# Single swaps in a minibinder against a plant TSR2 homolog

The binder covers a surface made of a helix face, the acidic loop that follows it, and a neighbouring patch that includes a tryptophan. This surface belongs to the pre-rRNA-processing protein TSR2 homolog from Pentapetalae, and the sequence used may be only one domain of it. All structures and binding effects here are computed predictions, not measurements.

Target sequence: MEPINVEKSRHGCLEQGISAVLSRWNGLEMAVQNQWGGRDSTRKAQQLSADILSWFSQSKAPPYVEDLENLLHERMLLSFNTDIEDGSIEEISNLNLECGRTIDDCT

Starting binder, 91 residues: QLYSYSKAKHKSMKLEDKNYQVVQFIDKKGNINIIIYDKKKGKRYYTRLLKDGKFEIKNKNGEYEPLSKEELIKIAKEVGADEVIEWIKQQ

Predicted starting complex, target first:
Amino acid sequence: MEPINVEKSRHGCLEQGISAVLSRWNGLEMAVQNQWGGRDSTRKAQQLSADILSWFSQSKAPPYVEDLENLLHERMLLSFNTDIEDGSIEEISNLNLECGRTIDDCT
Amino acid sequence: QLYSYSKAKHKSMKLEDKNYQVVQFIDKKGNINIIIYDKKKGKRYYTRLLKDGKFEIKNKNGEYEPLSKEELIKIAKEVGADEVIEWIKQQ
Repeated sequence: MEPINVEKSRHGCLEQGISAVLSRWNGLEMAVQNQWGGRDSTRKAQQLSADILSWFSQSKAPPYVEDLENLLHERMLLSFNTDIEDGSIEEISNLNLECGRTIDDCT
Repeated sequence: QLYSYSKAKHKSMKLEDKNYQVVQFIDKKGNINIIIYDKKKGKRYYTRLLKDGKFEIKNKNGEYEPLSKEELIKIAKEVGADEVIEWIKQQ
């Protein structure tokens, strides 16, 4: 019972943390506002949050920040047709890894 | 048709087909990352070209190991990503 409830609470807490980090990402905000991903840009931004959450679930070794950086580059190019070159992918990746390291505090 | 956010100094590449996706971008260390997704097999190849001209590929342990140009061409051929093959040959 409690292990299942704790897992769901940690998942929701991590999801909220990822969404908060992405909401502070100016490059993503600009891509959505300008519809650089087409008419589905808002939905694609929500999917990006889910993709990062899924990445945490699939990582078996300690997660490497460069793997998340590559994921973000790939998604911005594929989903938003956007090439991010201002250094923010590294910053956003580090903030998301901090979320993954501190989820135990949400329980 | 890529949109550049901030100072776009590099030529990123995006190729998409019903059978594959390829993206190319330069990371913060100056390495050219070439991510090849074979949609038919559901397999992603994480490769990169280092600044010294050497290619690498991520192994199943998540670590990069040496990759020959010929091996990368073989991957691109099996995936059917012909435009990537031409780019690889020029490096």

Each step makes one swap in the running best, which changes only when a swap is carried forward.

## 1. Y5I

Binder Y5, in the N-terminal loop, rests against target N26, G27, M30, I84 and D86 and forms a backbone hydrogen bond with D83. Our model suggests that Y5I enhances recognition of the target, and the swap is carried forward.

Isoleucine contacts target G27, W36, T82 and I84, and its backbone bonds to both D83 and E85. The compact, branched side chain probably fits this hydrophobic patch better, letting the two backbones pair more fully.

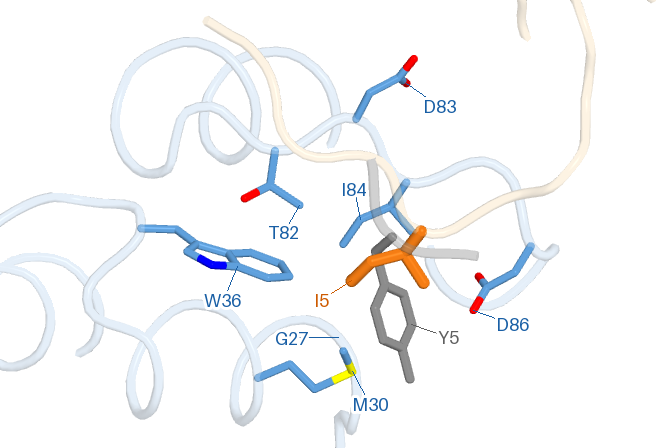
Y5I with target G27, M30, W36, T82, D83, I84 and D86; in close-ups the old side chain is gray, the new one orange and target residues blue. Here and below, any dashes link polar atoms that lie close in one sampled model; only those that persist from model to model count as bonds in the text.

## 2. F25Y

Binder F25, on strand 2, lies against N70, H73 and L77 of the target helix. Variant F25Y behaves in the model as a binder equivalent to the running best, so phenylalanine stays.

Tyrosine keeps the contact with target H73 and hydrogen-bonds to N70, but leaves L77. The polar gain may offset the hydrophobic loss.

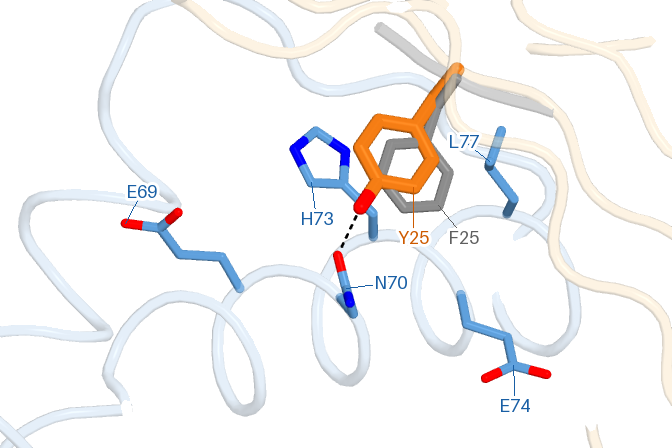
F25Y with target E69, N70, H73, E74 and L77.

## 3. K14E

Binder K14, on strand 1, touches target L78 and hydrogen-bonds to N81 and the backbone of L77. With K14E, the binder is predicted to rank far below the running best.

The model cannot place this variant reliably, so its contacts are unknown. Glutamate cannot donate hydrogen bonds as lysine does, and its charge probably suits this acidic surface poorly.

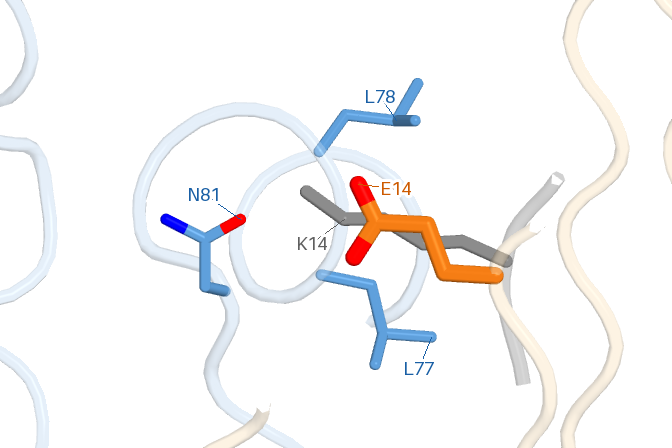
K14E with target L77, L78 and N81.

## 4. K14T

Threonine now replaces binder K14, which reaches target L77, L78 and N81 near the end of the helix. Our model suggests that K14T hinders recognition of the target.

Threonine touches both target leucines but makes neither of lysine's hydrogen bonds, and binder S6 and S12 lose their bonds to target E85. The side chain is probably too short to stand in for lysine.

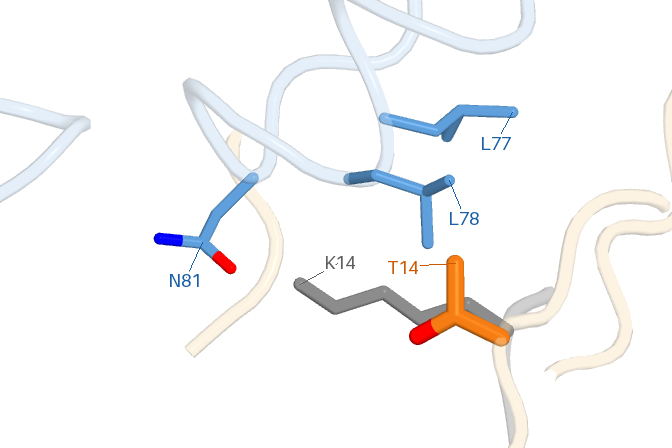
K14T with target L77, L78 and N81.

## 5. Y3F

Binder Y3, in the N-terminal loop, sits against target W36 and N81 while its backbone pairs with N81 and D83. Variant Y3F is predicted to bind as well as the running best and is not retained.

Phenylalanine reproduces all of these contacts, which suggests that the tyrosine hydroxyl adds little.

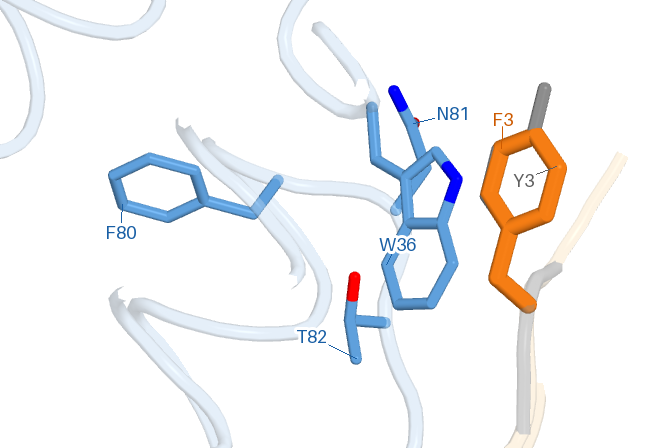
Y3F with target W36, F80, N81 and T82.

## 6. E63D

Binder E63, on strand 6, only grazes target Y64. With E63D, the binder is expected to rank alongside the running best, which stays unchanged.

Aspartate is just as marginal a contact. Shortening a side chain at the rim while keeping its charge probably changes little.

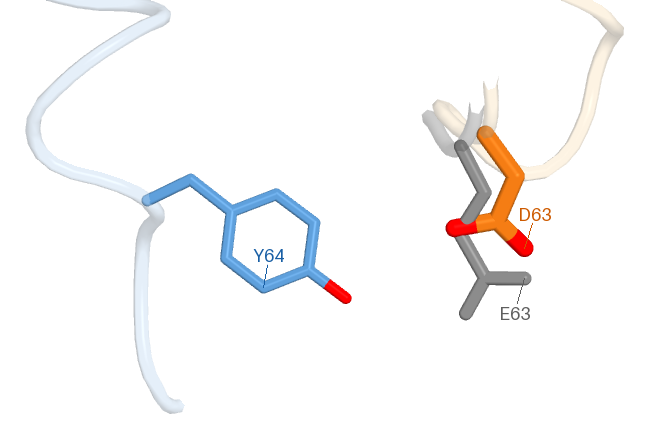
E63D with target Y64.

## 7. F25W

This swap enlarges the ring of binder F25, which covers target N70, H73 and L77. Our model suggests that F25W weakens recognition of the target.

Tryptophan keeps those partners and adds target E74. Binder Y46 also gains E74, while binder V23 loses it. The larger ring may disturb how the sheet sits on the helix, so added contacts need not mean a better fit.

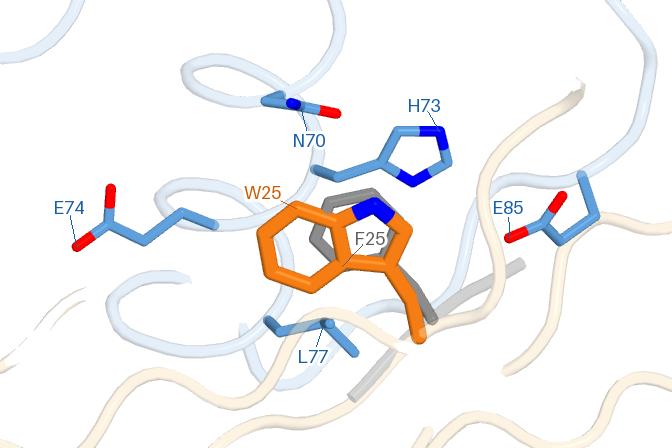
F25W with target N70, H73, E74, L77 and E85.

## 8. E63L

Leucine replaces binder E63, an acidic residue in only glancing contact with target Y64. Variant E63L behaves computationally as a binder equivalent to the running best and is not kept.

Leucine does settle against target Y64. Since glutamate, aspartate and leucine all fare alike, this peripheral position appears to contribute little.

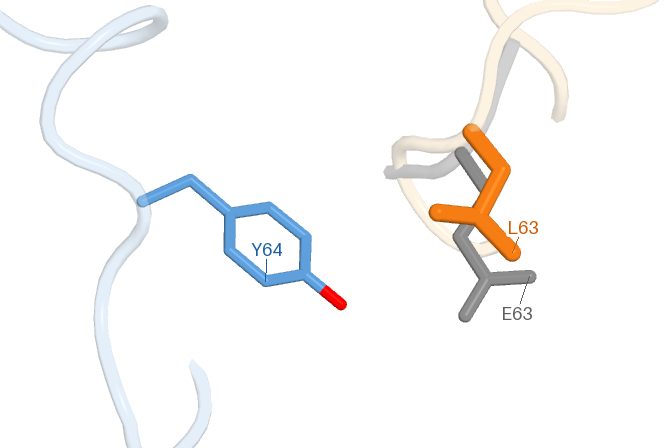
E63L with target Y64.

## 9. K14Y

An aromatic ring takes the place of binder K14, the hydrogen-bond donor to target N81 and the L77 backbone. With K14Y, the predicted binding falls far below that of the running best.

Tyrosine touches only target L78. Binder L2 also loses target L77, and binder V23 loses E74. A rigid ring probably cannot put its hydroxyl where the flexible lysine puts its amine.

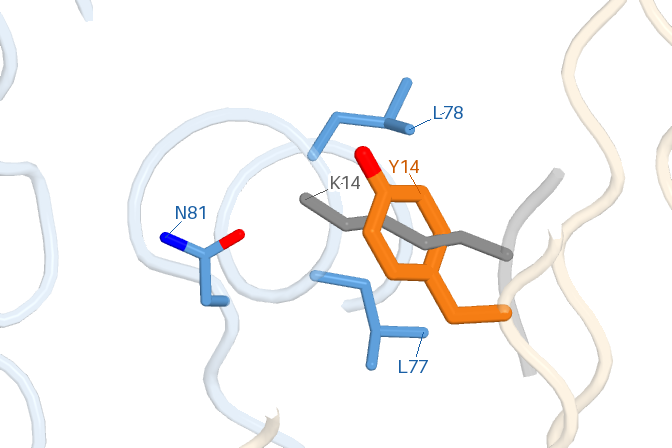
K14Y with target L77, L78 and N81.

## 10. Q24A

Binder Q24, on strand 2, makes only faint contact with target L77. Our model suggests that Q24A does not affect recognition of the target, and glutamine stays.

Alanine is similarly remote. On a strand, adjacent side chains point in opposite directions, so this one probably faces away from the helix that binder V23 and F25 touch.

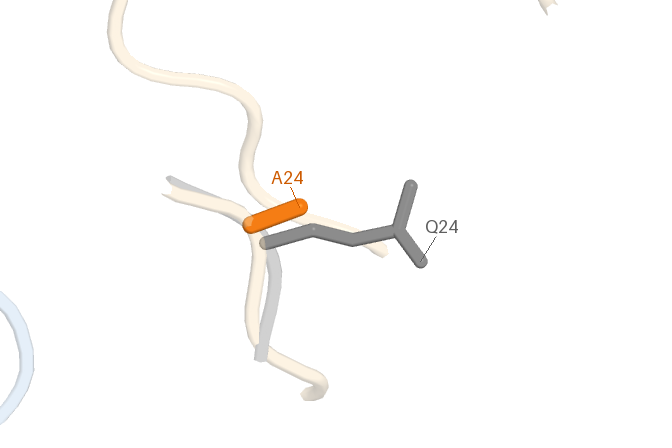
Q24A, with no target residue near enough to be drawn.

## 11. G62L

Binder G62, on strand 6, just brushes target Y64. Variant G62L behaves in the model as a compromised binder.

Leucine finds no consistent partner, and binder V23 and S6 lose contacts with target E74 and E85, respectively. Local contacts do not explain the decline. Glycine may permit a backbone shape that leucine strains.

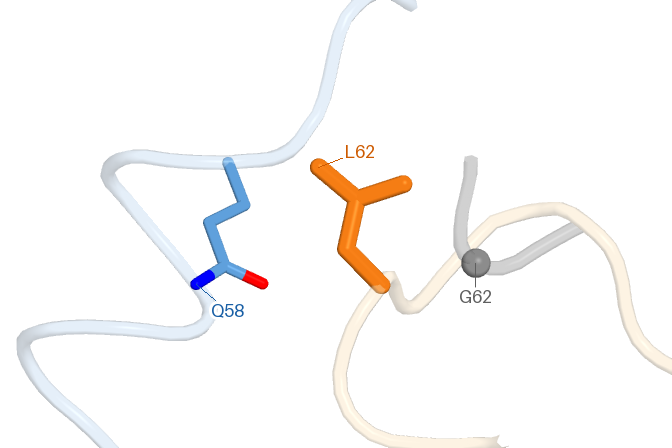
G62L with target Q58, the old binder laid onto the new pose.

## 12. K28S

Binder K28, in the loop after strand 2, touches target E90 and forms a salt bridge with E69. With K28S, the binder is predicted to rank level with the running best, so lysine stays.

Serine hydrogen-bonds to target E69 instead. The salt bridge may be exposed enough to water that a neutral polar contact serves equally well.

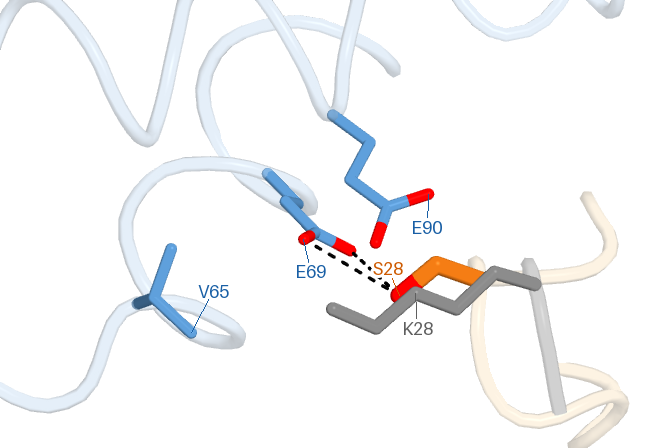
K28S with target V65, E69 and E90.

## 13. K14L

Leucine replaces binder K14, which combines contact with target L78 and hydrogen bonds to L77 and N81. Our model suggests that K14L hinders recognition of the target.

Leucine keeps only the L78 contact, and binder L2 trades target L77 for T82. Together with the glutamate, threonine and tyrosine variants, this implies that the site needs lysine's long reach and charged amine as well as its hydrocarbon stem.

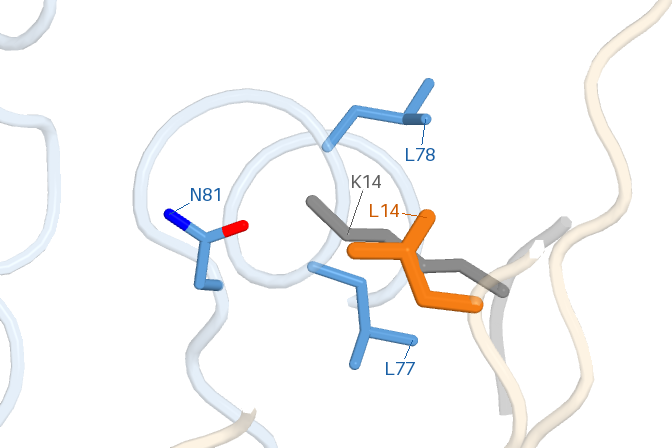
K14L with target L77, L78 and N81.

## 14. I26R

Binder I26, on strand 2, sits at the fringe of target H73 and E85. Variant I26R behaves in the model as an improved binder and becomes the running best.

Arginine lies along target E85 and forms a salt bridge with it, while binder S12 gives up its hydrogen bond to that residue. A long, positive side chain probably engages the acidic loop in a way isoleucine cannot.

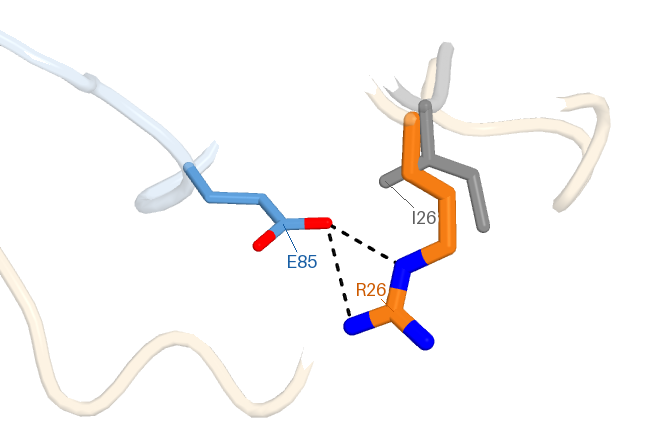
I26R with target E85.

## 15. K58R

Binder K58, on strand 5, forms a salt bridge with target D67. With K58R, the binder is predicted to rank above the running best, and the swap is carried forward.

Arginine bridges both target E66 and D67, and its broad guanidinium group is the likely source of the gain. Elsewhere, binder K14 now rests against target L77 and N81, keeping its hydrogen bond to N81 but losing the one to the L77 backbone.

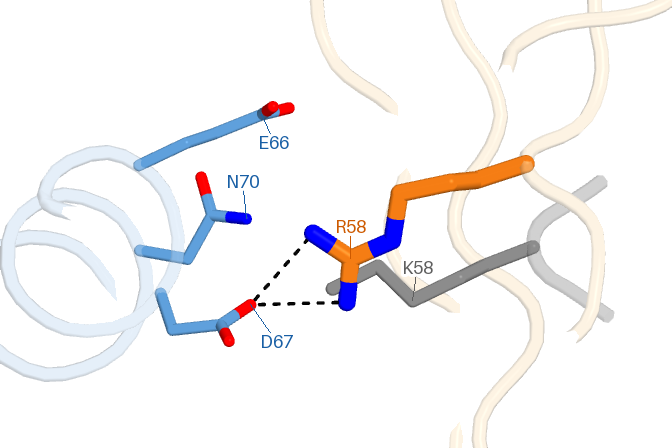
K58R with target E66, D67 and N70.

## 16. Q21L

Binder Q21, on strand 2, leans against target L78. Our model suggests that Q21L greatly hinders recognition of the target.

Leucine still touches target L78, so its own contacts do not explain the drop. Binder K14 shifts, bonding to the backbone of target L78 and no longer lying against L77 and N81. Glutamine may help position this lysine.

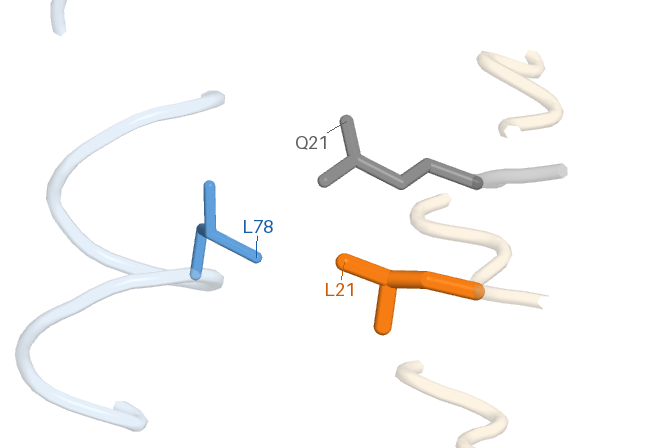
Q21L with target L78.

## 17. S6F

Binder S6, in the N-terminal loop, touches target D86. Variant S6F is predicted to be a poorer binder than the running best.

Phenylalanine also touches target D86, but binder A8 loses E85, and binder K14 no longer lies against L77 and N81. A bulky nonpolar ring is probably a poor neighbour for the carboxylate and may displace the binder loop.

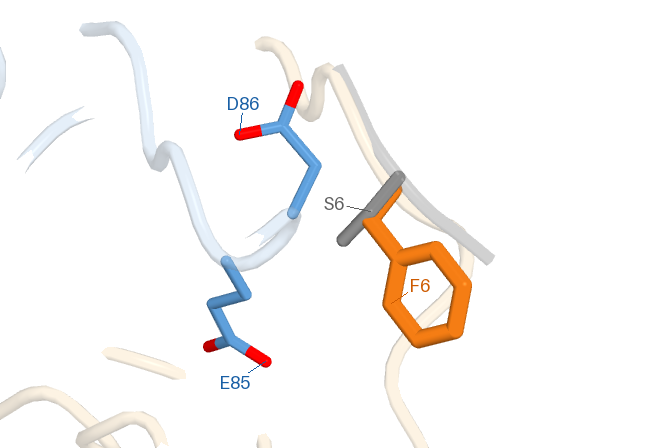
S6F with target E85 and D86.

## 18. R26E

This swap reverses the charge of binder R26, the salt-bridge partner of target E85. With R26E, the binder is expected to rank far below the running best.

Glutamate keeps a backbone-mediated hydrogen bond to target E85 but places like charges close together. Arginine outperforms both isoleucine and glutamate here, which points to charge complementarity as the reason.

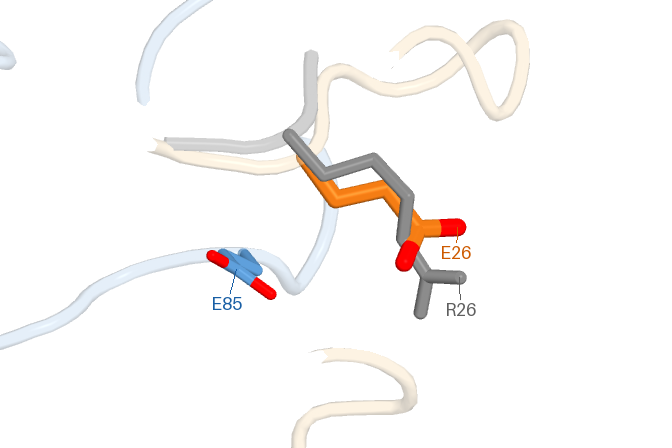
R26E with target E85.

## 19. F25M

A flexible side chain replaces binder F25, which now rests on target H73 and L77. Our model suggests that F25M severely hinders recognition of the target.

No reliable binding arrangement emerges, so contacts cannot be compared. With tyrosine tolerated and tryptophan and methionine disfavored, the site appears to prefer a single flat aromatic ring.

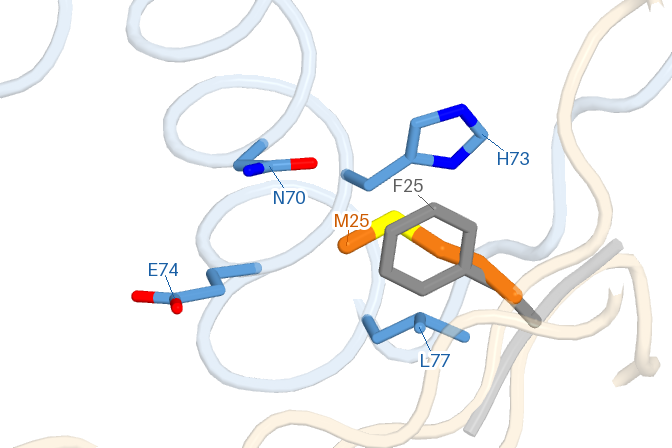
F25M laid onto the earlier design's pose, with target N70, H73, E74 and L77.

## The resulting design

The best design overall carries Y5I, I26R and K58R. It is predicted to bind far better than the starting design, and its interface is modelled with confidence.

Final binder: QLYSISKAKHKSMKLEDKNYQVVQFRDKKGNINIIIYDKKKGKRYYTRLLKDGKFEIRNKNGEYEPLSKEELIKIAKEVGADEVIEWIKQQ

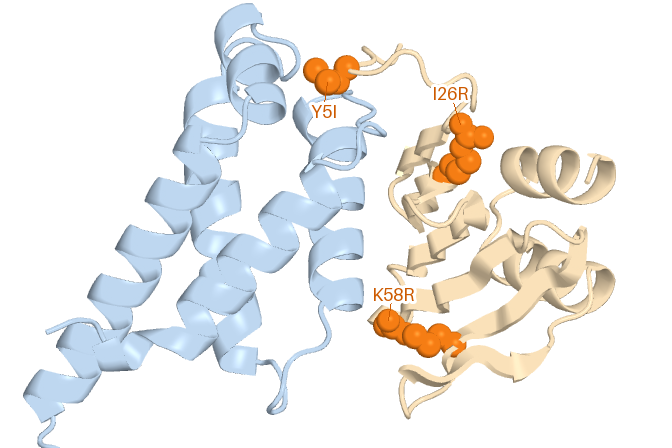
The whole final complex, with the target pale blue, the binder pale orange and side chains that differ from the start as orange spheres.

## What the predictions favor

Along the target's loop, the predictions favor backbone pairing with N81 and D83 through binder positions 3 and 5. Position 3 accepts tyrosine or phenylalanine against target W36, position 5 prefers compact isoleucine to tyrosine, and position 6 prefers serine to a bulky ring.

On the helix, they favor lysine at binder position 14, hydrogen-bonded to target N81, and glutamine at 21 beside target L78. Position 25 calls for phenylalanine or tyrosine against target H73. For the acidic patches, they favor arginine at binder position 26, facing target E85, and at 58, spanning target E66 and D67.

Binder positions 24, 28 and 63 tolerate the swaps tried but gain nothing from them. The predictions argue against acidic residues at 14 or 26, threonine, leucine or tyrosine at 14, tryptophan or methionine at 25, and leucine in place of binder Q21 or G62.